Nanobody variants against a GntR family transcriptional regulator from Listeria

The nanobody covers a surface of this Listeria GntR family regulator that comprises one face of a helix near the N-terminus, the end of a later helix with its adjoining loop, and an extended stretch near the C-terminus.

Target sequence: MENRKRRLEETAYNYILAQIINGTLKPGDFVNQRELADTLNMSRTPIKSALSQLAGEGYIRILPYNGTFVAYKHEAFGNGEGRL

Starting nanobody sequence: QVQLVESGGGLVQAGGSLRLSCAASGLTSSIPFTAWFRRAPGKEREFVAAIKHSGGTTYYADSVKGRFTISRDHAKNTVSLQMNSLRPEDTAVYYCAAWVRYLSSSTGQYEVIVYWGQGTRVTVSA

Residues are numbered sequentially along each chain, without an antibody numbering scheme. All mutations are in the binder, and each candidate is compared with the parent sequence, the best design up to that point. Structures and the effects of mutations alike come from computer prediction, not measurement.

1. What does F33Y do in CDR1, where Phe33 rests against the target's Ile21 and Tyr59? It gives a predicted loss. The candidate cannot be placed reliably on the target, so its contacts are unknown. The added hydroxyl may be too bulky or too polar for this largely hydrophobic patch.

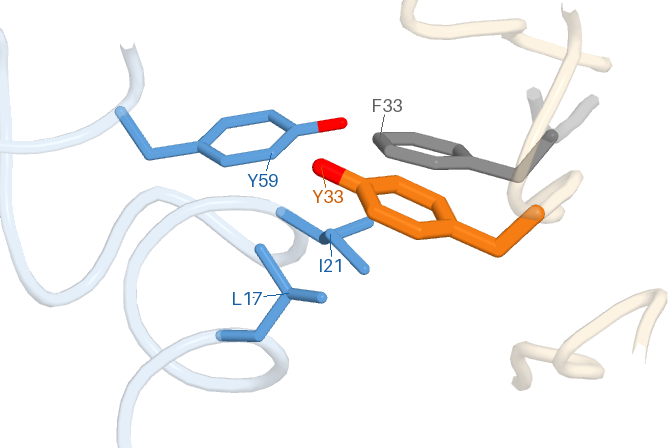
F33Y is shown with the old side chain in gray, the new one in orange, and target residues Leu17, Ile21 and Tyr59 in blue. Here and below, any dashes link polar atoms that lie close in one sampled model; the text counts only contacts that most of the models share.

2. In CDR3, Val114 touches the target's Lys73 and forms backbone hydrogen bonds with its His74 and Ala76, so what follows from V114M? The result is a predicted gain, and Met114 enters the parent sequence. It lies against target Tyr72 and His74, while its backbone now pairs with Lys73 and Glu75. The binder's Trp99 and Val112 also reach Tyr72, and its Arg45 bonds to the backbone of target Arg83, although binder Val112 and Ile113 give up some earlier contacts. The longer side chain seems to favor a pairing shifted by one residue, which gathers hydrophobic groups around Tyr72.

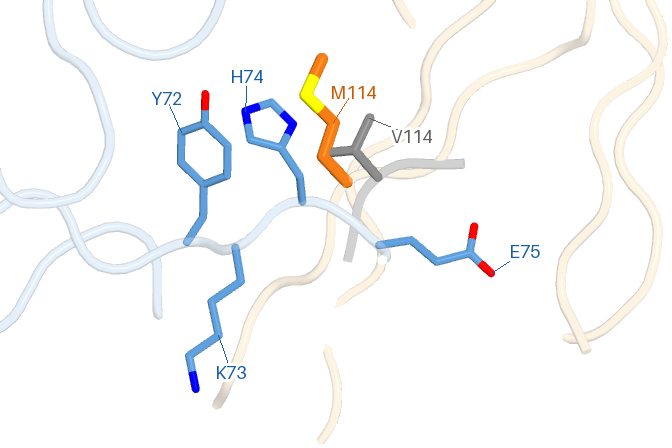
V114M is shown with target residues Tyr72, Lys73, His74 and Glu75.

3. How does W99Y fare in CDR3, where Trp99 contacts the target's Ile21, Tyr59 and Tyr72? This candidate shows a predicted loss. No dependable binding arrangement emerges, but tyrosine may bring a hydroxyl into a hydrophobic cluster that offers it no partner.

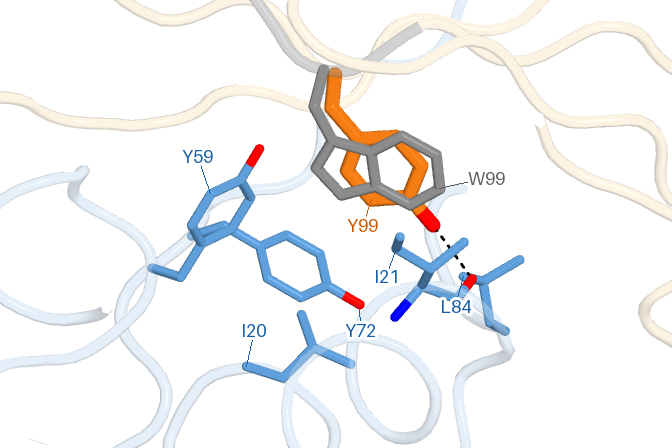
W99Y appears among target residues including Ile21, Tyr59 and Tyr72.

4. With Phe33 now touching the target's Leu17, Ile21 and Tyr59, what is the effect of F33W? A loss is predicted. Trp33 keeps the contacts with Leu17 and Ile21 but leaves Tyr59, and the binder's Arg45 loses its bond to target Arg83. The double ring is probably too large to settle into this patch.

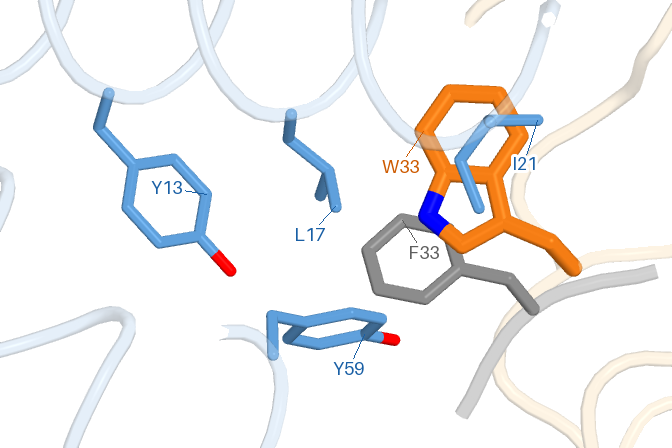
F33W is drawn beside target residues Tyr13, Leu17, Ile21 and Tyr59.

5. The binder's own Tyr59, in CDR2, lies against target Asn14 and Ala18 and hydrogen-bonds to Asn14, so what does Y59F do? The prediction is essentially unchanged, and the parent sequence stays. Phe59 touches target Asn14, Leu17 and Ala18, binder Pro32 meets target Tyr59, and the bond from binder Arg45 disappears. Ring packing appears to matter more here than the hydroxyl, or to make up for its removal.

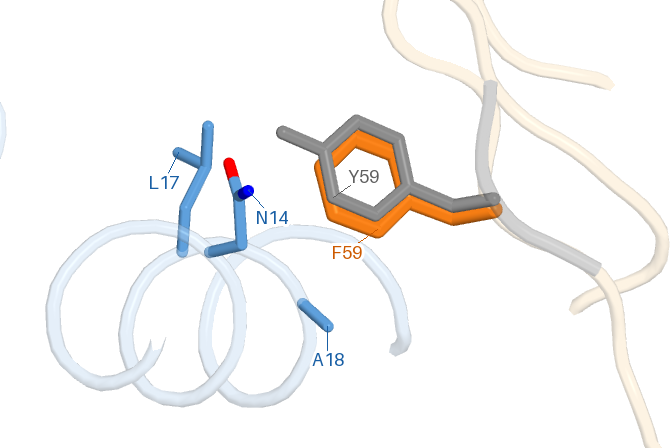
Y59F is shown with target residues Asn14, Leu17 and Ala18.

6. What happens when R101E reverses the charge of Arg101, a CDR3 residue that only grazes the target's Glu57? There is a large predicted loss. The candidate has no trustworthy placement on the target. Repulsion from Glu57 or removal of a favorable positive charge could contribute, though so light a contact does not explain the size of the effect.

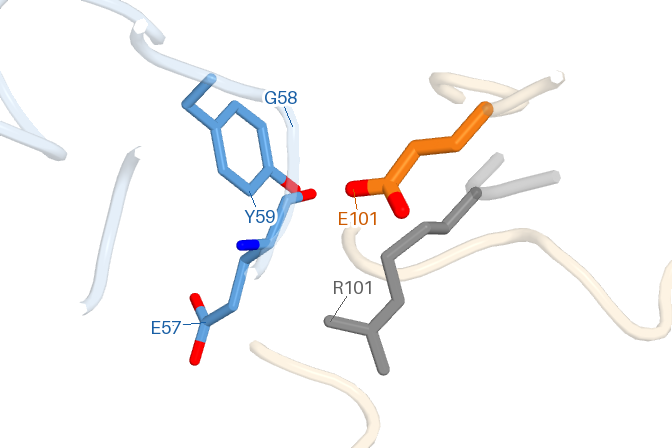
R101E appears with target residues Glu57, Gly58 and Tyr59.

7. Thr57 in CDR2 just brushes the target's Asn14, so how does T57H compare? It brings neither a predicted gain nor a loss, and is not kept. His57 makes no lasting contact with the target, which suggests a peripheral position. The bond from binder Arg45 to target Arg83 again disappears without evident cost.

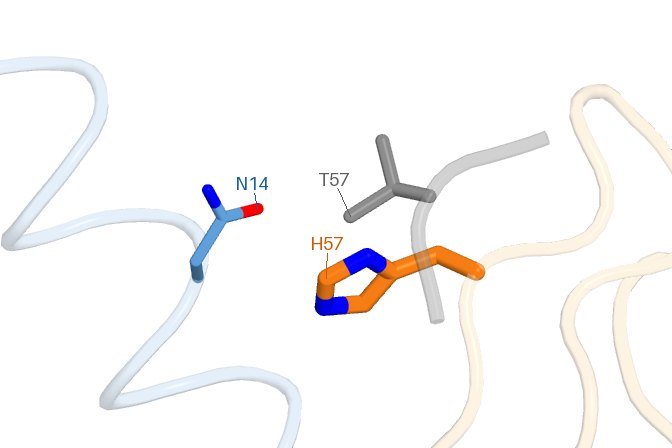
T57H is drawn with target residue Asn14.

8. What comes of V112M in CDR3, where Val112 nestles against target Gly58, Tyr59 and Tyr72 and pairs with the backbone of Lys73? A large predicted loss follows. The modelled complex is too uncertain to assign contacts. Valine's short, branched side chain suits an extended backbone and probably fills a tight space that methionine would overfill.

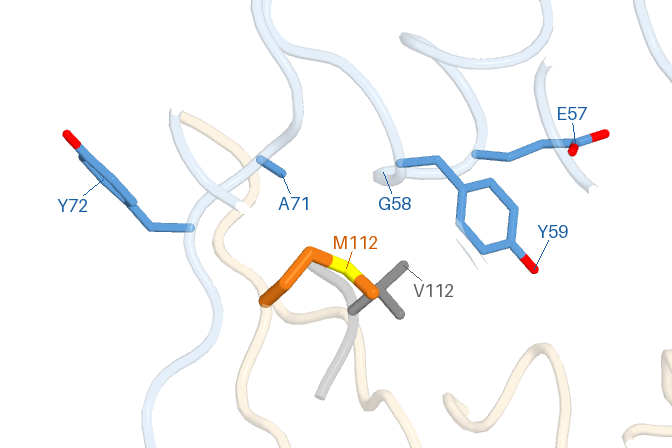
V112M is shown among target residues including Gly58, Tyr59 and Tyr72.

9. How does R101N fare, putting a neutral amide where Arg101 lightly touches target Glu57? It produces a large predicted loss. The binder's position is again unresolved. Since asparagine carries no charge, repulsion alone cannot account for both mutations here. Arginine may supply a longer-range attraction or support the shape of CDR3.

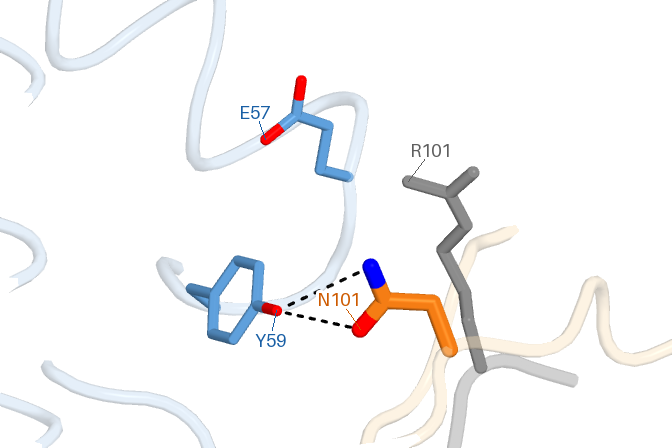
R101N appears beside target residues Glu57 and Tyr59.

10. What does W99F do to a position that spans the target's Ile21, Tyr59 and Tyr72? The candidate is predicted to be about level with the parent sequence, so Trp99 stays. Phe99 holds on to Ile21 and Tyr72 but no longer reaches Tyr59. A smaller ring seems sufficient, which points to the hydroxyl as the likely problem in W99Y.

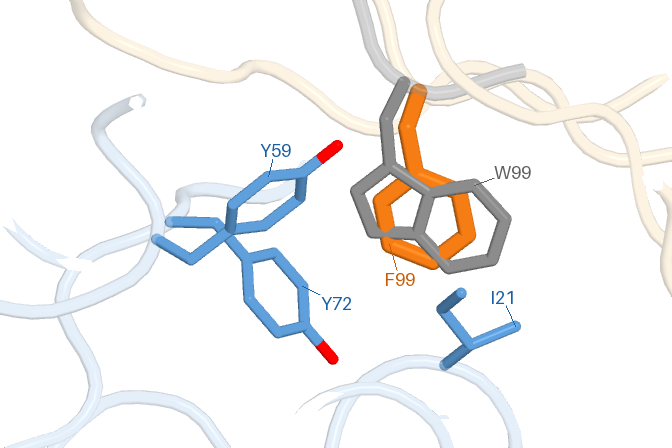
W99F is drawn with target residues Ile21, Tyr59 and Tyr72.

11. Ile113 in CDR3 leans on the target's Glu75, so what is the effect of shortening it with I113V? No clear change is predicted, and isoleucine is retained. Val113 still touches Glu75, and binder Gln1 picks up a contact with target Phe77. Either branched side chain appears able to serve here.

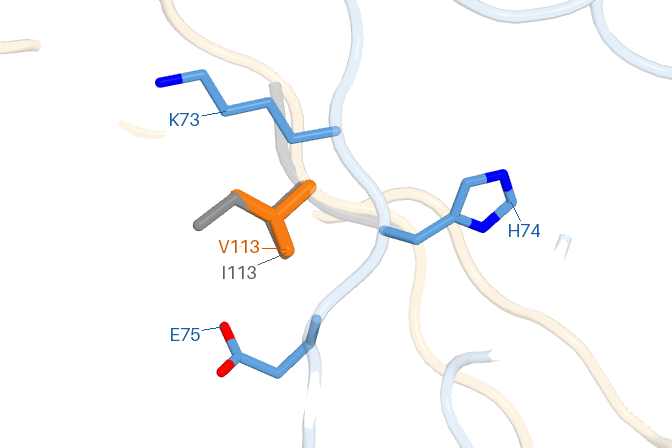
I113V is shown with target residues Lys73, His74 and Glu75.

12. What happens when T57Y places a large ring where Thr57 scarcely reaches target Asn14? The prediction holds steady, and the parent sequence is unchanged. Like histidine, Tyr57 finds no stable partner on the target, so extra bulk here probably faces solvent.

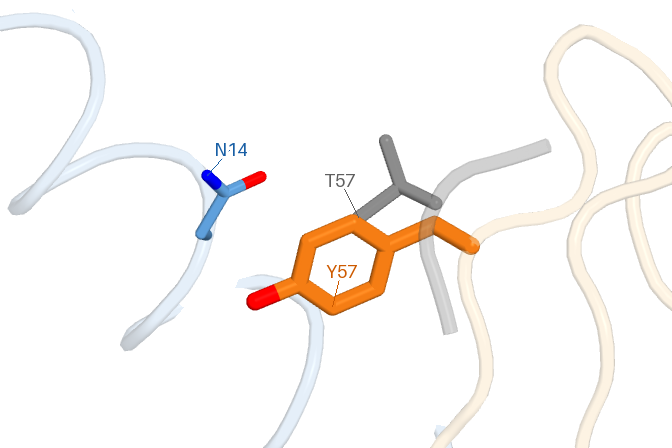
T57Y appears with target residue Asn14.

13. How does F33K fare, replacing the ring that sits against target Leu17, Ile21 and Tyr59 with lysine? The predicted loss is large. No reliable complex is obtained. A likely reason is the cost of burying a charged amine among hydrophobic side chains.

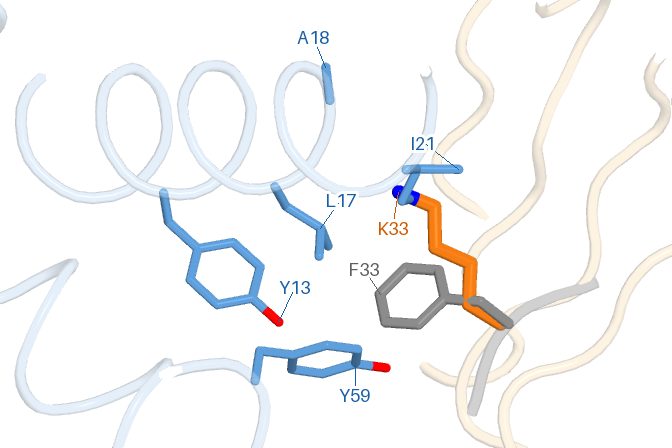
F33K, laid onto the pose of the parent sequence, is shown with target residues including Leu17, Ile21 and Tyr59.

14. What does F33L do where Phe33 meets the same target residues, Leu17, Ile21 and Tyr59? It delivers a large predicted gain, and Leu33 joins Met114 in the parent sequence. Leucine fits against Ile21 and Tyr59, binder Lys52 now touches target Leu17, and the bond from binder Arg45 is lost. Taken with the other mutations at this position, the result suggests that the patch prefers a nonpolar side chain more compact than an aromatic ring.

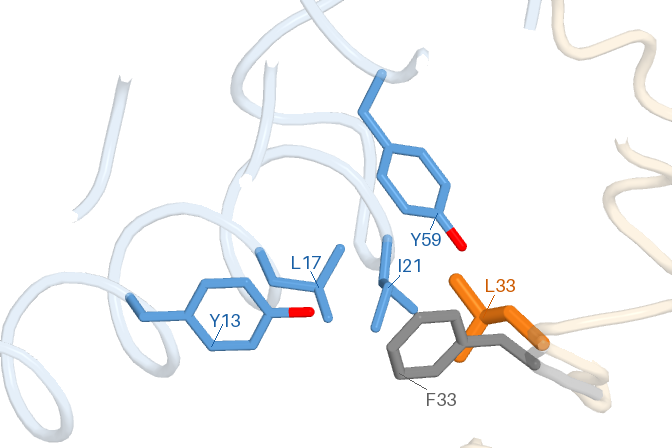
F33L is drawn beside target residues Tyr13, Leu17, Ile21 and Tyr59.

15. Pro32 in CDR1 makes only glancing contact with the target's Tyr59, so what follows from P32D? A gain is predicted, and Asp32 is carried forward. It touches and hydrogen-bonds to target Tyr59. It also sits near the like charge of target Glu57, but binder Lys52 now forms a salt bridge with that glutamate. The new polar interactions plausibly outweigh the repulsion.

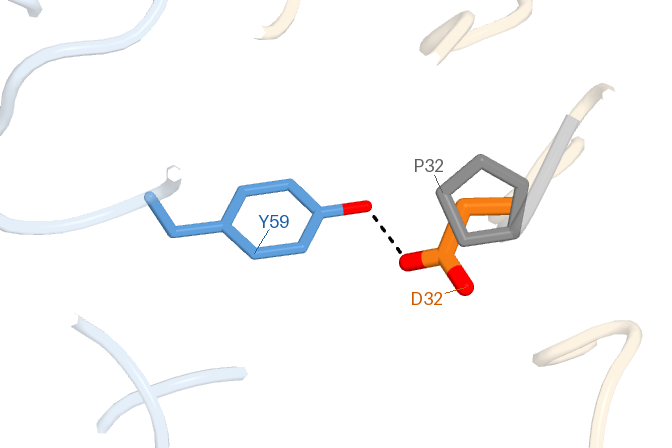
P32D is shown with target residue Tyr59.

16. What comes of Y115G, which removes a CDR3 side chain resting on the target's Glu75? The outcome is a predicted loss, so Tyr115 stays. Gly115 has no persistent target contact. Elsewhere, binder Phe37 and Trp116 reach target Leu84, and binder Arg45 forms a salt bridge with target Glu81. These additions apparently fail to offset the missing ring, or the flexibility that glycine introduces beside the paired backbone.

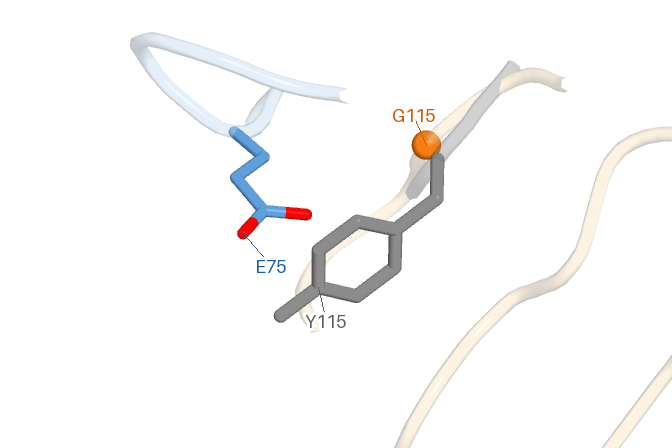
Y115G appears with target residue Glu75.

The best design of the series combines P32D, F33L and V114M. It shows a large predicted gain over the starting nanobody, and its interface is modelled with confidence.

Final nanobody sequence: QVQLVESGGGLVQAGGSLRLSCAASGLTSSIDLTAWFRRAPGKEREFVAAIKHSGGTTYYADSVKGRFTISRDHAKNTVSLQMNSLRPEDTAVYYCAAWVRYLSSSTGQYEVIMYWGQGTRVTVSA

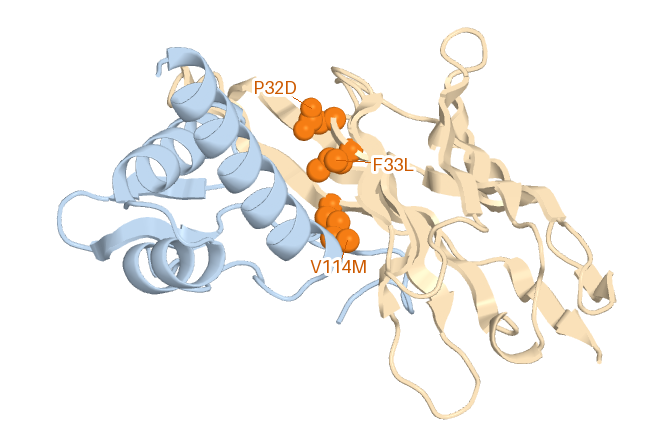
The whole final complex is shown with the target in pale blue, the binder in pale orange, and the side chains that differ from the start as orange spheres.

The predictions favor a binder that covers the target's Leu17, Ile21, Tyr59 and Tyr72 with hydrophobic side chains of suitable size. On the binder, that means leucine at 33, tryptophan or phenylalanine at 99, a compact valine at 112 and methionine at 114, with the CDR3 backbone paired to target Lys73 and Glu75. Around this core, they favor binder Asp32 bonding to target Tyr59, binder Lys52 and Arg101 near target Glu57, and binder Tyr115 against target Glu75.

Binder positions 57, 59 and 113 tolerate the mutations tried, with no predicted benefit. The changes to avoid in the binder are aromatic bulk or a positive charge at 33, a hydroxyl on the ring at 99, a longer side chain at 112, replacement of Arg101 with an acidic or short neutral residue, and glycine at 115.